Mutations in a minibinder against a Bacillales CHRD domain-containing protein

The target is a CHRD domain-containing protein from Bacillales, and the sequence used here may be a single domain of it. The site consists of an exposed strand edge and an adjoining stretch of strand and loop that carries several hydrophobic side chains.

Target sequence: MSTFKATLRGSHEVPPVRTNATGNAKFHYHKERRQLKFELTVCNISRVTQADIHLGRSGENGPVVAVLFGPSKFGITVKRGVVSGVLRACDLVGPLRGKTIYDLVCQIREGNTYVNVHTVRHPDGAIRGQIRRCK

Starting minibinder, 88 residues: MKFLYILKSENRSLEYENPEEPPSKEEFKEAVLDLIPVFFFKDEKNPKLLKEKVKGGHYELFFEAESGKYKITIDYDGEKMEFAGKKI

Here is the predicted structure of the unmutated complex.
Amino acid sequence: MSTFKATLRGSHEVPPVRTNATGNAKFHYHKERRQLKFELTVCNISRVTQADIHLGRSGENGPVVAVLFGPSKFGITVKRGVVSGVLRACDLVGPLRGKTIYDLVCQIREGNTYVNVHTVRHPDGAIRGQIRRCK
Amino acid sequence: MKFLYILKSENRSLEYENPEEPPSKEEFKEAVLDLIPVFFFKDEKNPKLLKEKVKGGHYELFFEAESGKYKITIDYDGEKMEFAGKKI
């Protein structure tokens, strides 16, 4: 039912990262199934080691609460890559460990989450986007 | 030469294209070994490749990890590499 998106750019990192890499994420909340489906697309990015959701408002860095891809030590280098999947309560980590997908979606609706993509060169993040409601 | 890599597990799917320059065989193997725990093993450390079998465009890789043994298959059709994994 509820749908969310994020636009990932190096300029959204804190501090900003200069890069040609880009990305976008889409999320679909399935309340009855207690699931958050996702699709993350990244372009022109080298040695991606992890992609994840963090708590944090724009301009803030915060802890990981869900892993979308990885961890991978070597990382993958892509012209274009798409990772998709499903998050369930058992996938929640950090401050949301032991909580529900509903709790994560509440944080999303409050503007308190972002998608981050980590690389070997930028272990704290190369591209980032705040997760916002679609429409 | 561009390859389309496809990896699918129960709750994750990855599809990607390499950049303009394909990786060397060694870089490709390194990346594949890193990706396999991401998609097919449960947070295993240092899985070991035990053996490989090749039959036409069908590859079987056998890994040993703490949780058990796994068979990873790679099916190459000339454009796409599809990866699948199974605990054995």

All structures and binding effects described here are computed predictions, with no laboratory measurement behind them.

The binder's second strand pairs with the target's edge through backbone hydrogen bonds: Ser13 with target Ser84, Glu15 with target Val82, and Glu17 with target Lys79 and Arg80. Between them, Leu14 and Tyr16 rest on hydrophobic target residues. The binder's first helix lies along the target from Phe69 to Ile76. Each candidate is made from the incumbent, the best design so far, and compared with it. Mutations are always in the binder, as are residues not marked as the target's.

The first candidate carries E17Y and D34E, and computed binding drops steeply. In the incumbent, Glu17 pairs with the target strand, while Asp34 hydrogen-bonds to the backbone of target Lys73 and Phe74. Glutamate's extra methylene might carry the carboxylate past those partners, but the candidate cannot be placed reliably, and either mutation could be responsible.

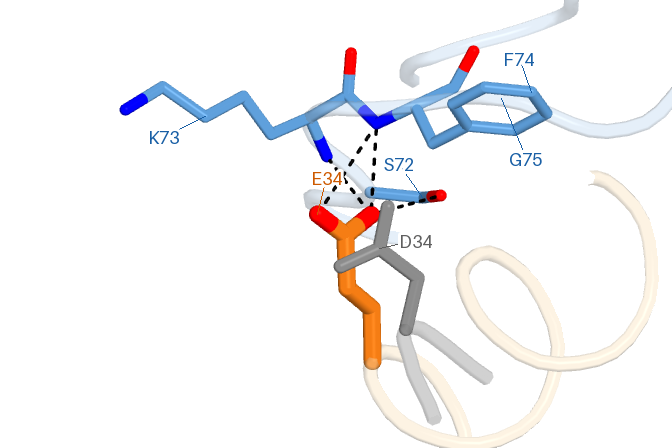
D34E beside target Ser72, Lys73 and Phe74, with the old side chain gray, the new one orange and target residues blue. Throughout, dashed lines are the polar contacts of just the one model drawn; some don't hold up in repeat predictions, and the text doesn't count them.

With E20H and A31V, predicted binding stays about level. Loop position 20 has no stable contact as either residue. Ala31 only grazes target Phe74, and valine finds no lasting contact here. Elsewhere Glu17 gains packing against target Lys79 while Asp34 loses it against target Phe74. Neither mutation is kept.

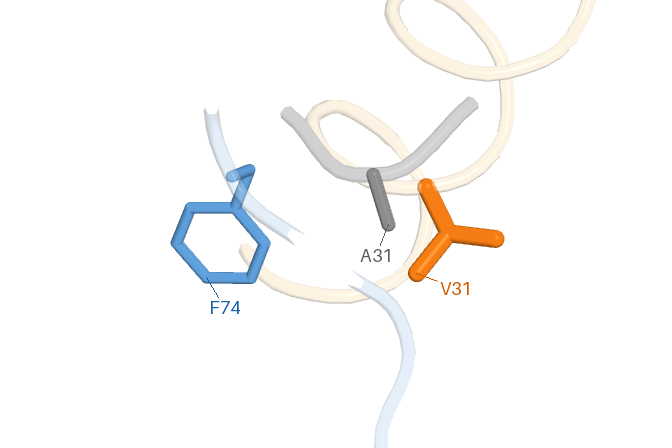
A31V near target Phe74.

A candidate combining R12L, S13R and D34E is predicted to bind much more weakly. Arg12, in the loop before the pairing strand, lies against target Phe38 and hydrogen-bonds to the backbone of target Val67, Leu68 and Val86. A leucine side chain cannot supply those bonds. With the strand and helix also altered and no dependable complex to inspect, the cause remains open.

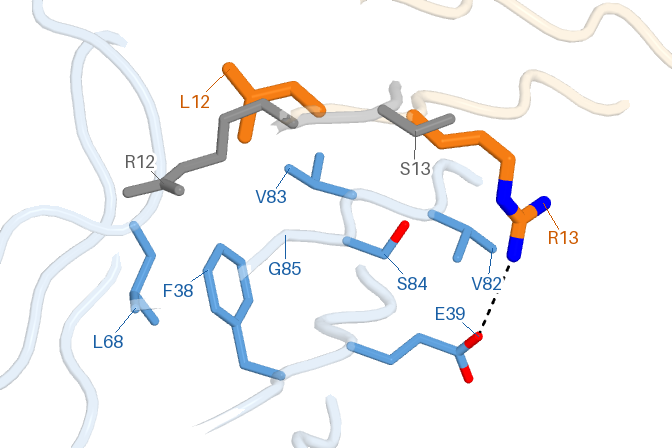
R12L and S13R with target Phe38, Leu68 and Val82 to Gly85.

K2R, R12Y and E15Q together send computed binding far down. Arginine retains the positive charge that Lys2 holds near target Lys79, and glutamine could in principle retain Glu15's backbone pairing. Tyrosine is unlikely to reproduce Arg12's hydrogen bonds, which makes it a plausible suspect, though the binder's placement is too uncertain to tell.

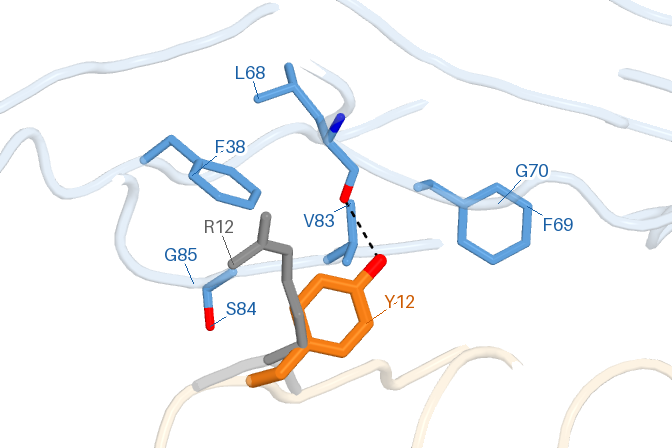
R12Y among target Phe38, Leu68, Phe69 and Ser84.

R12E, S13H and D34Q also bring a large fall in computed binding, with no well-defined binding position. Glutamate replaces a hydrogen-bond donor with a negative group poorly suited to backbone carbonyls. Histidine adds bulk to the pairing strand, and glutamine lengthens and neutralizes the side chain facing target Lys73 and Phe74. Any of these could contribute.

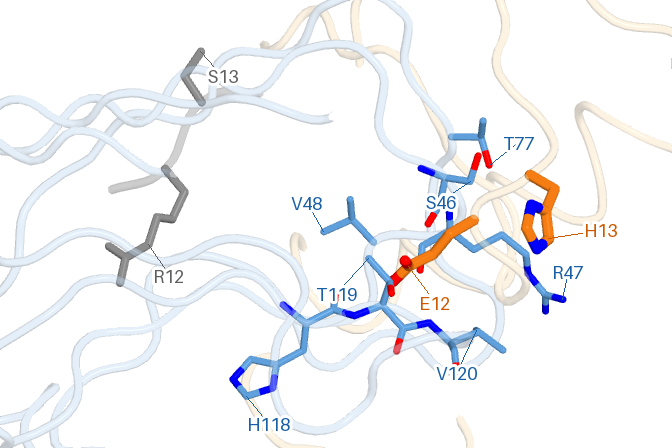
R12E and S13H laid onto the earlier design's pose, with target Ser46 to Val48, Thr77 and His118 to Val120.

Pairing R12N with L14I makes predicted binding much weaker. Asn12 merely brushes target Phe38, Ser84 and Gly85, apparently too short for the backbone bonds arginine makes. Ile14 keeps contact with target Val83 but exchanges target Ile76 for Phe69. A new hydrogen bond from Ser13 to target Ser84 does not appear to compensate.

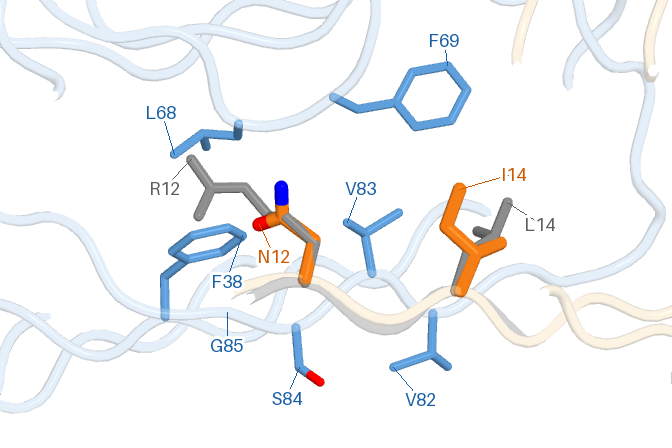
R12N and L14I with target Phe38, Phe69, Val83 and Ser84.

Computed binding goes down sharply with N11L and F39D. In the incumbent, Asn11 pairs through its backbone with target Val86, and Phe39 on the helix sits against target Phe69. Putting a carboxylate beside that aromatic ring is probably costly, but no trustworthy complex emerges to separate the two mutations.

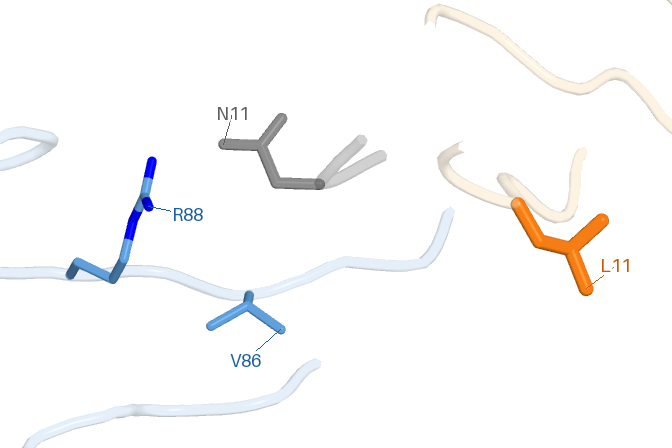
N11L laid onto the earlier design's pose, near target Val86 and Arg88.

Computed binding goes up with A31V, P37K and D43N, and this candidate becomes the incumbent. Val31 now rests against target Phe74, which alanine hardly reaches, while Leu14 loses contact with target Ile76. Positions 37 and 43 have no stable target contact before or after, although both mutations make the binder's net charge more positive. Since A31V gives no gain alongside E20H, valine alone cannot be credited.

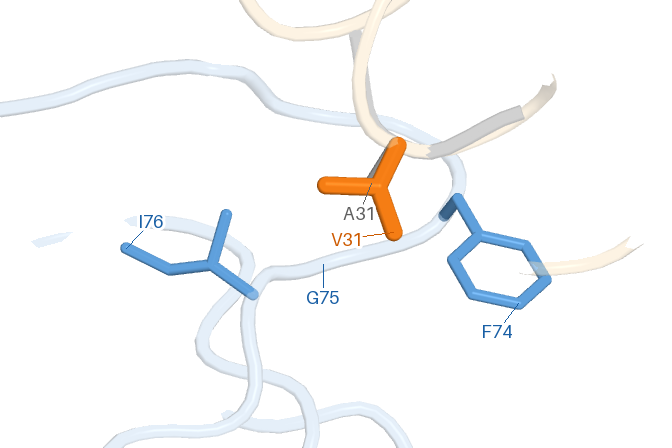
A31V beside target Phe74, Gly75 and Ile76.

On this background, N11G, S13Q and D34M are predicted to weaken binding greatly, and the binder finds no convincing position. Asp34 in the incumbent hydrogen-bonds to target Ser72 as well as to the loop backbone, a role methionine is ill equipped to fill. Glycine may also loosen the backbone facing target Val86, while glutamine enlarges the residue opposite target Ser84.

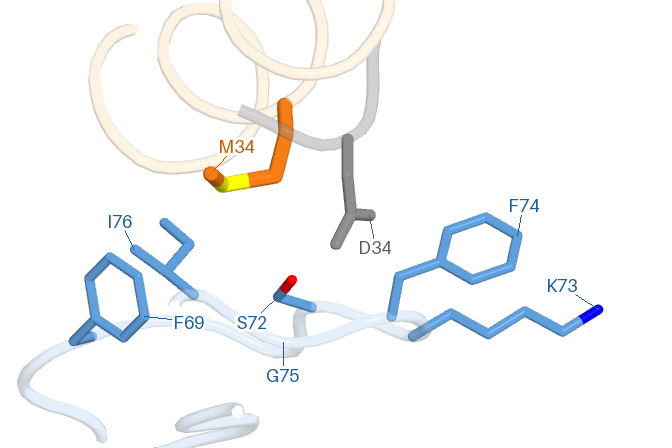
D34M with target Phe69 and Ser72 to Ile76.

The candidate with R12S and K42R is predicted to bind more tightly, and both mutations are carried forward. Ser12 gives up arginine's contacts and only skims target Ser84 and Gly85. Meanwhile Arg42 lies against target Val67 and hydrogen-bonds to its backbone, whereas Lys42 only grazes target Asp91. An arginine thus still holds this stretch of backbone, from a different loop, which may explain why position 12 can now be small.

Contacts shift along the strand too. Ser13 gains a hydrogen bond to target Ser84, Asn18 meets target Thr77, and Pro19 meets target Val78. Asn11's pairing with target Val86 is lost, as is packing by Glu27 on target Phe74 and Leu35 on target Ile76.

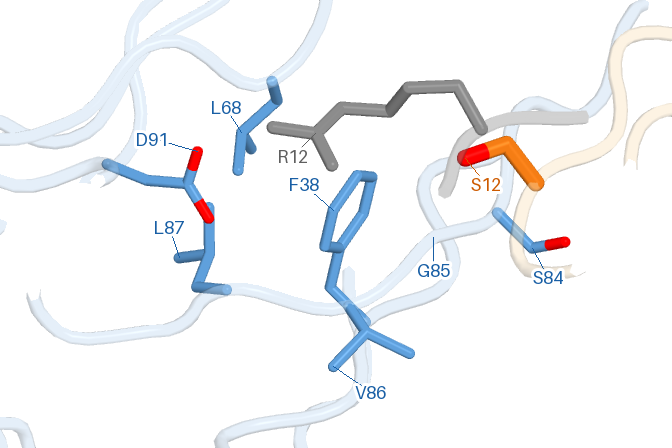
R12S with target Phe38, Leu68, Ser84, Gly85 and Val86.

Y16K with E20N lowers computed binding severely and leaves the complex unresolved. Tyr16 in the incumbent covers target Ile76 and Val78, and Glu20 now touches target Thr77. A charged, flexible lysine seems a poor replacement for a ring on that hydrophobic patch, although its effect is not separated from that of Asn20.

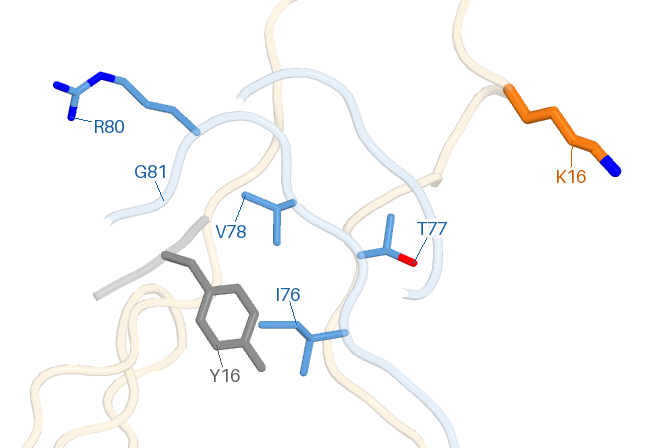
Y16K laid onto the earlier design's pose, beside target Ile76, Thr77 and Val78.

S12R, Y16F and A84S leave predicted binding essentially unchanged, so the incumbent stays. Phe16 covers target Ile76 and Val78 as tyrosine does, suggesting that the ring matters more than the hydroxyl. With Arg42 present, the restored Arg12 makes only glancing contacts. Position 84 of the binder stays out of the interface. Arg42 gains a salt bridge with target Asp91, and Asn18 leaves target Thr77.

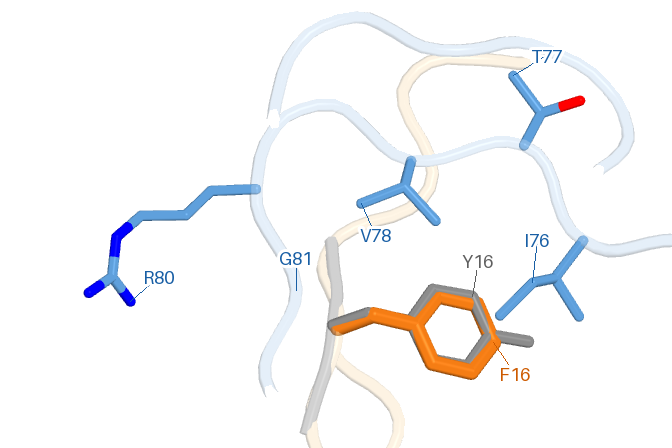
Y16F beside target Ile76, Thr77 and Val78.

With V31L and D34M, computed binding falls a long way. Val31 only lightly touches target Phe74 in this incumbent, and leucine reaches target Ile76. Met34 lies against target Phe69, Gly70 and Ser72, but aspartate's hydrogen bonds to the loop are gone, and Asn18 and Glu20 both leave target Thr77. The added hydrophobic contact appears to be a poor trade for these losses.

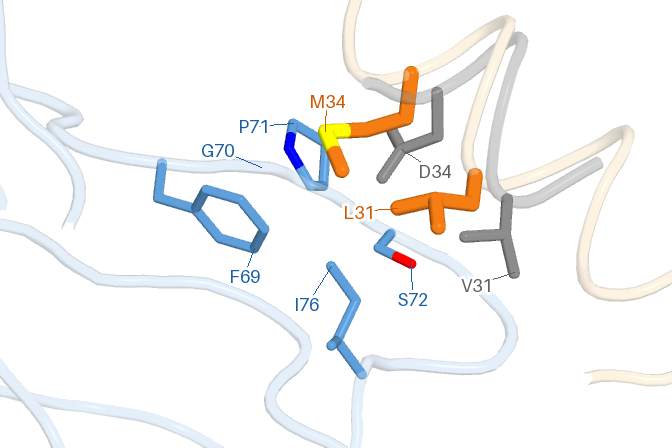
D34M and V31L with target Phe69 to Ser72 and Ile76, the old binder laid onto the new pose.

S12R and Y16F, this time with A65V, are predicted to weaken binding. Phe16 again keeps its hydrophobic partners and Arg12 again only brushes the target, but Arg42 loses its bond to the backbone of target Val67. Asn18 and Pro19 also lose packing on target Thr77 and Lys79, respectively. Position 65 has no stable target contact, so any part it plays is presumably indirect.

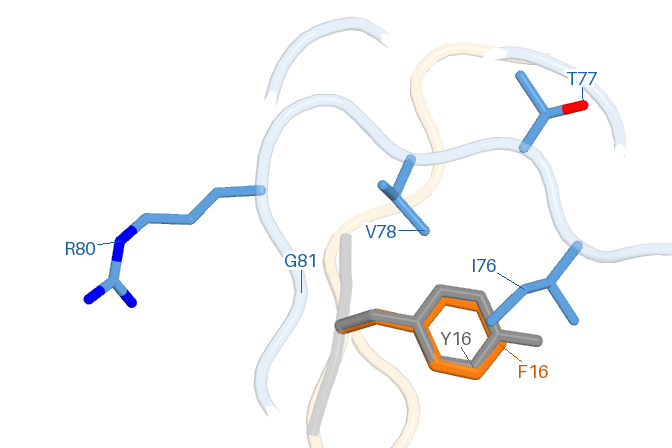
Y16F with target Ile76, Val78, Arg80 and Gly81.

A large drop in computed binding follows E17P and P19R. Proline has no backbone amide hydrogen to donate, consistent with position 17 losing its pairing with target Lys79 and Arg80. Pro19 fits against target Thr77, Val78 and Lys79, whereas arginine scarcely reaches Thr77. Both mutations seem to loosen this end of the strand, where Asn18 and Glu20 also lose contact.

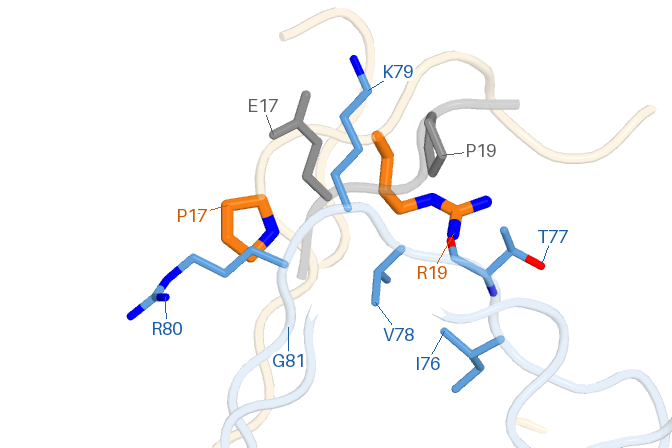
E17P and P19R along target Ile76 to Gly81.

The S13M and D34L candidate is expected to bind far more weakly, and its position on the target is uncertain. Both mutations replace small polar side chains with hydrophobic ones. The likely cost is Ser13's side-chain hydrogen bond to target Ser84, together with Asp34's bonds to target Ser72, Lys73 and Phe74.

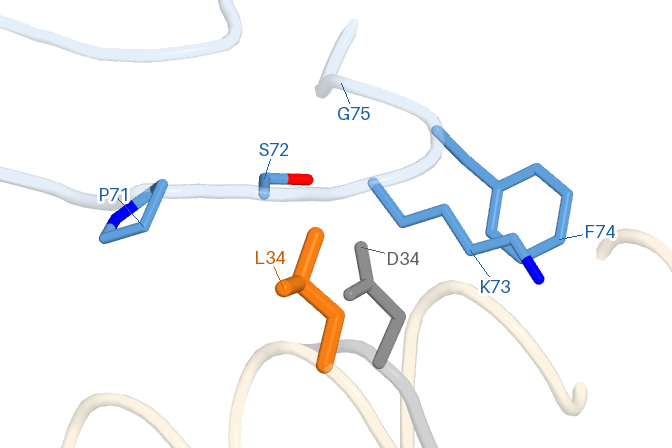
D34L laid onto the earlier design's pose, beside target Pro71 to Gly75.

E17W and V38Y take computed binding down steeply. Trp17 preserves the backbone pairing but loses packing against target Lys79. Tyr38 stays on target Phe69 and Gly70 and adds a hydrogen bond to the backbone of target Leu68. One helical turn away, however, Asp34 loses its bonds to target Ser72 and Phe74, so the larger ring may be displacing the helix from the loop.

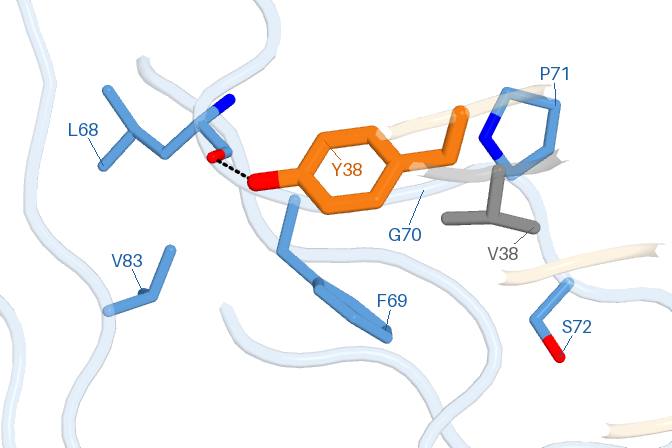
V38Y with target Leu68, Phe69, Gly70 and Ser72.

Predicted binding goes down with E10L, S12R and R42K. Position 10 makes no lasting contact as either residue. Arg12 recovers its original contacts and Lys42 leaves target Val67, while the gains at Ser13, Asn18 and Pro19 disappear. This reversal suggests that Ser12 with Arg42 is the more favorable arrangement, although Leu10 could contribute to the decline.

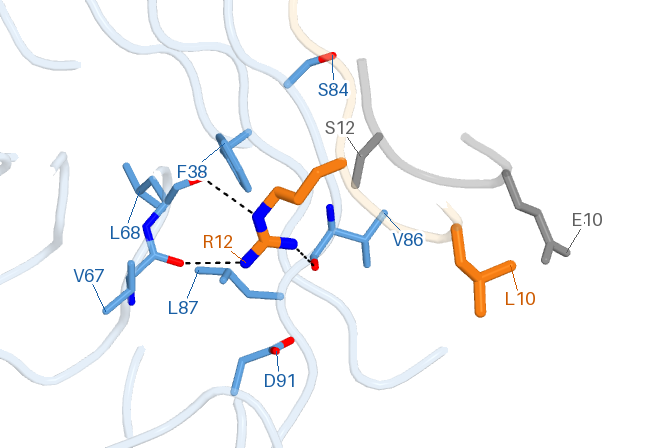
S12R and E10L with target Phe38, Val67, Leu68 and Val86.

E15Y, E30Q and R42E yield much weaker computed binding. Tyr15 keeps its backbone pairing and adds packing on target Val82, and Gln30 remains against target Phe74. Glu42 loses the hold on target Val67 and places a negative charge near target Asp91, the most evident liability. Asn18 and Glu20 also part from target Thr77, so the damage may have more than one source.

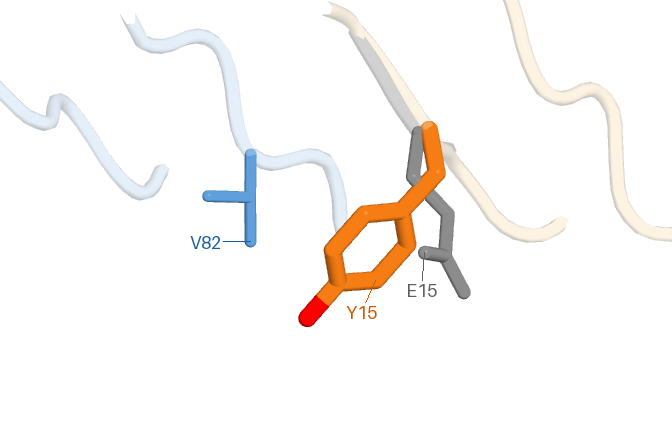
E15Y beside target Val82.

The best design overall is the incumbent carrying R12S, A31V, P37K, K42R and D43N. It is predicted to bind much more tightly than the starting design, and its interface is modelled with confidence.

Final sequence: MKFLYILKSENSSLEYENPEEPPSKEEFKEVVLDLIKVFFFRNEKNPKLLKEKVKGGHYELFFEAESGKYKITIDYDGEKMEFAGKKI

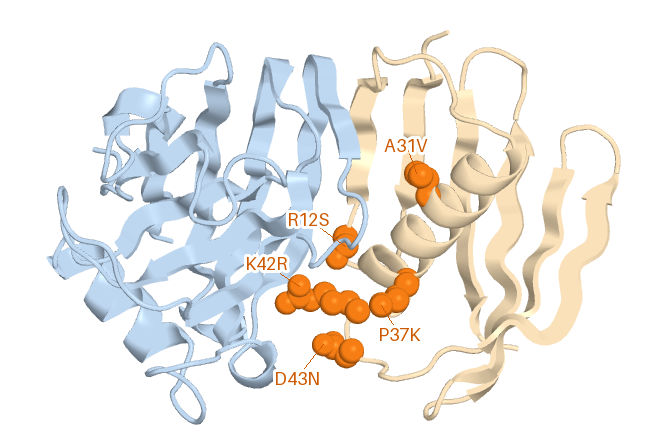
The final complex, with the target pale blue, the binder pale orange and side chains that differ from the start shown as orange spheres.

The predictions favor a binder that pairs a strand with target Lys79 to Ser84 through the backbone of positions 13, 15 and 17. On that strand they favor a small hydrogen-bonding serine at 13, leucine at 14 against target Val83, and an aromatic ring at 16 over target Ile76 and Val78, where tyrosine and phenylalanine both fit. Just beyond it, Pro19 and its neighbors sit against target Thr77.

On the helix, the favored arrangement has Asp34 hydrogen-bonded to the target loop from Ser72 to Phe74, Glu30 against target Phe74, and a compact hydrophobic residue at 38 beside target Phe69. Every incumbent also has an arginine bonded to the backbone of target Val67, with position 42 preferred when accompanied by serine at 12. Arginines at both positions show no advantage.

The predictions argue against replacing Asp34, since every candidate that does so fares much worse, even with glutamate. They also disfavor proline at 17, lysine at 16, a bulky ring at 38, and acidic residues at 39 or 42. Each of these appears alongside other mutations, so the individual warnings remain inferences. Across the candidates, extra hydrophobic contact does not rescue computed binding when the hydrogen bonds to the target's backbone are disrupted.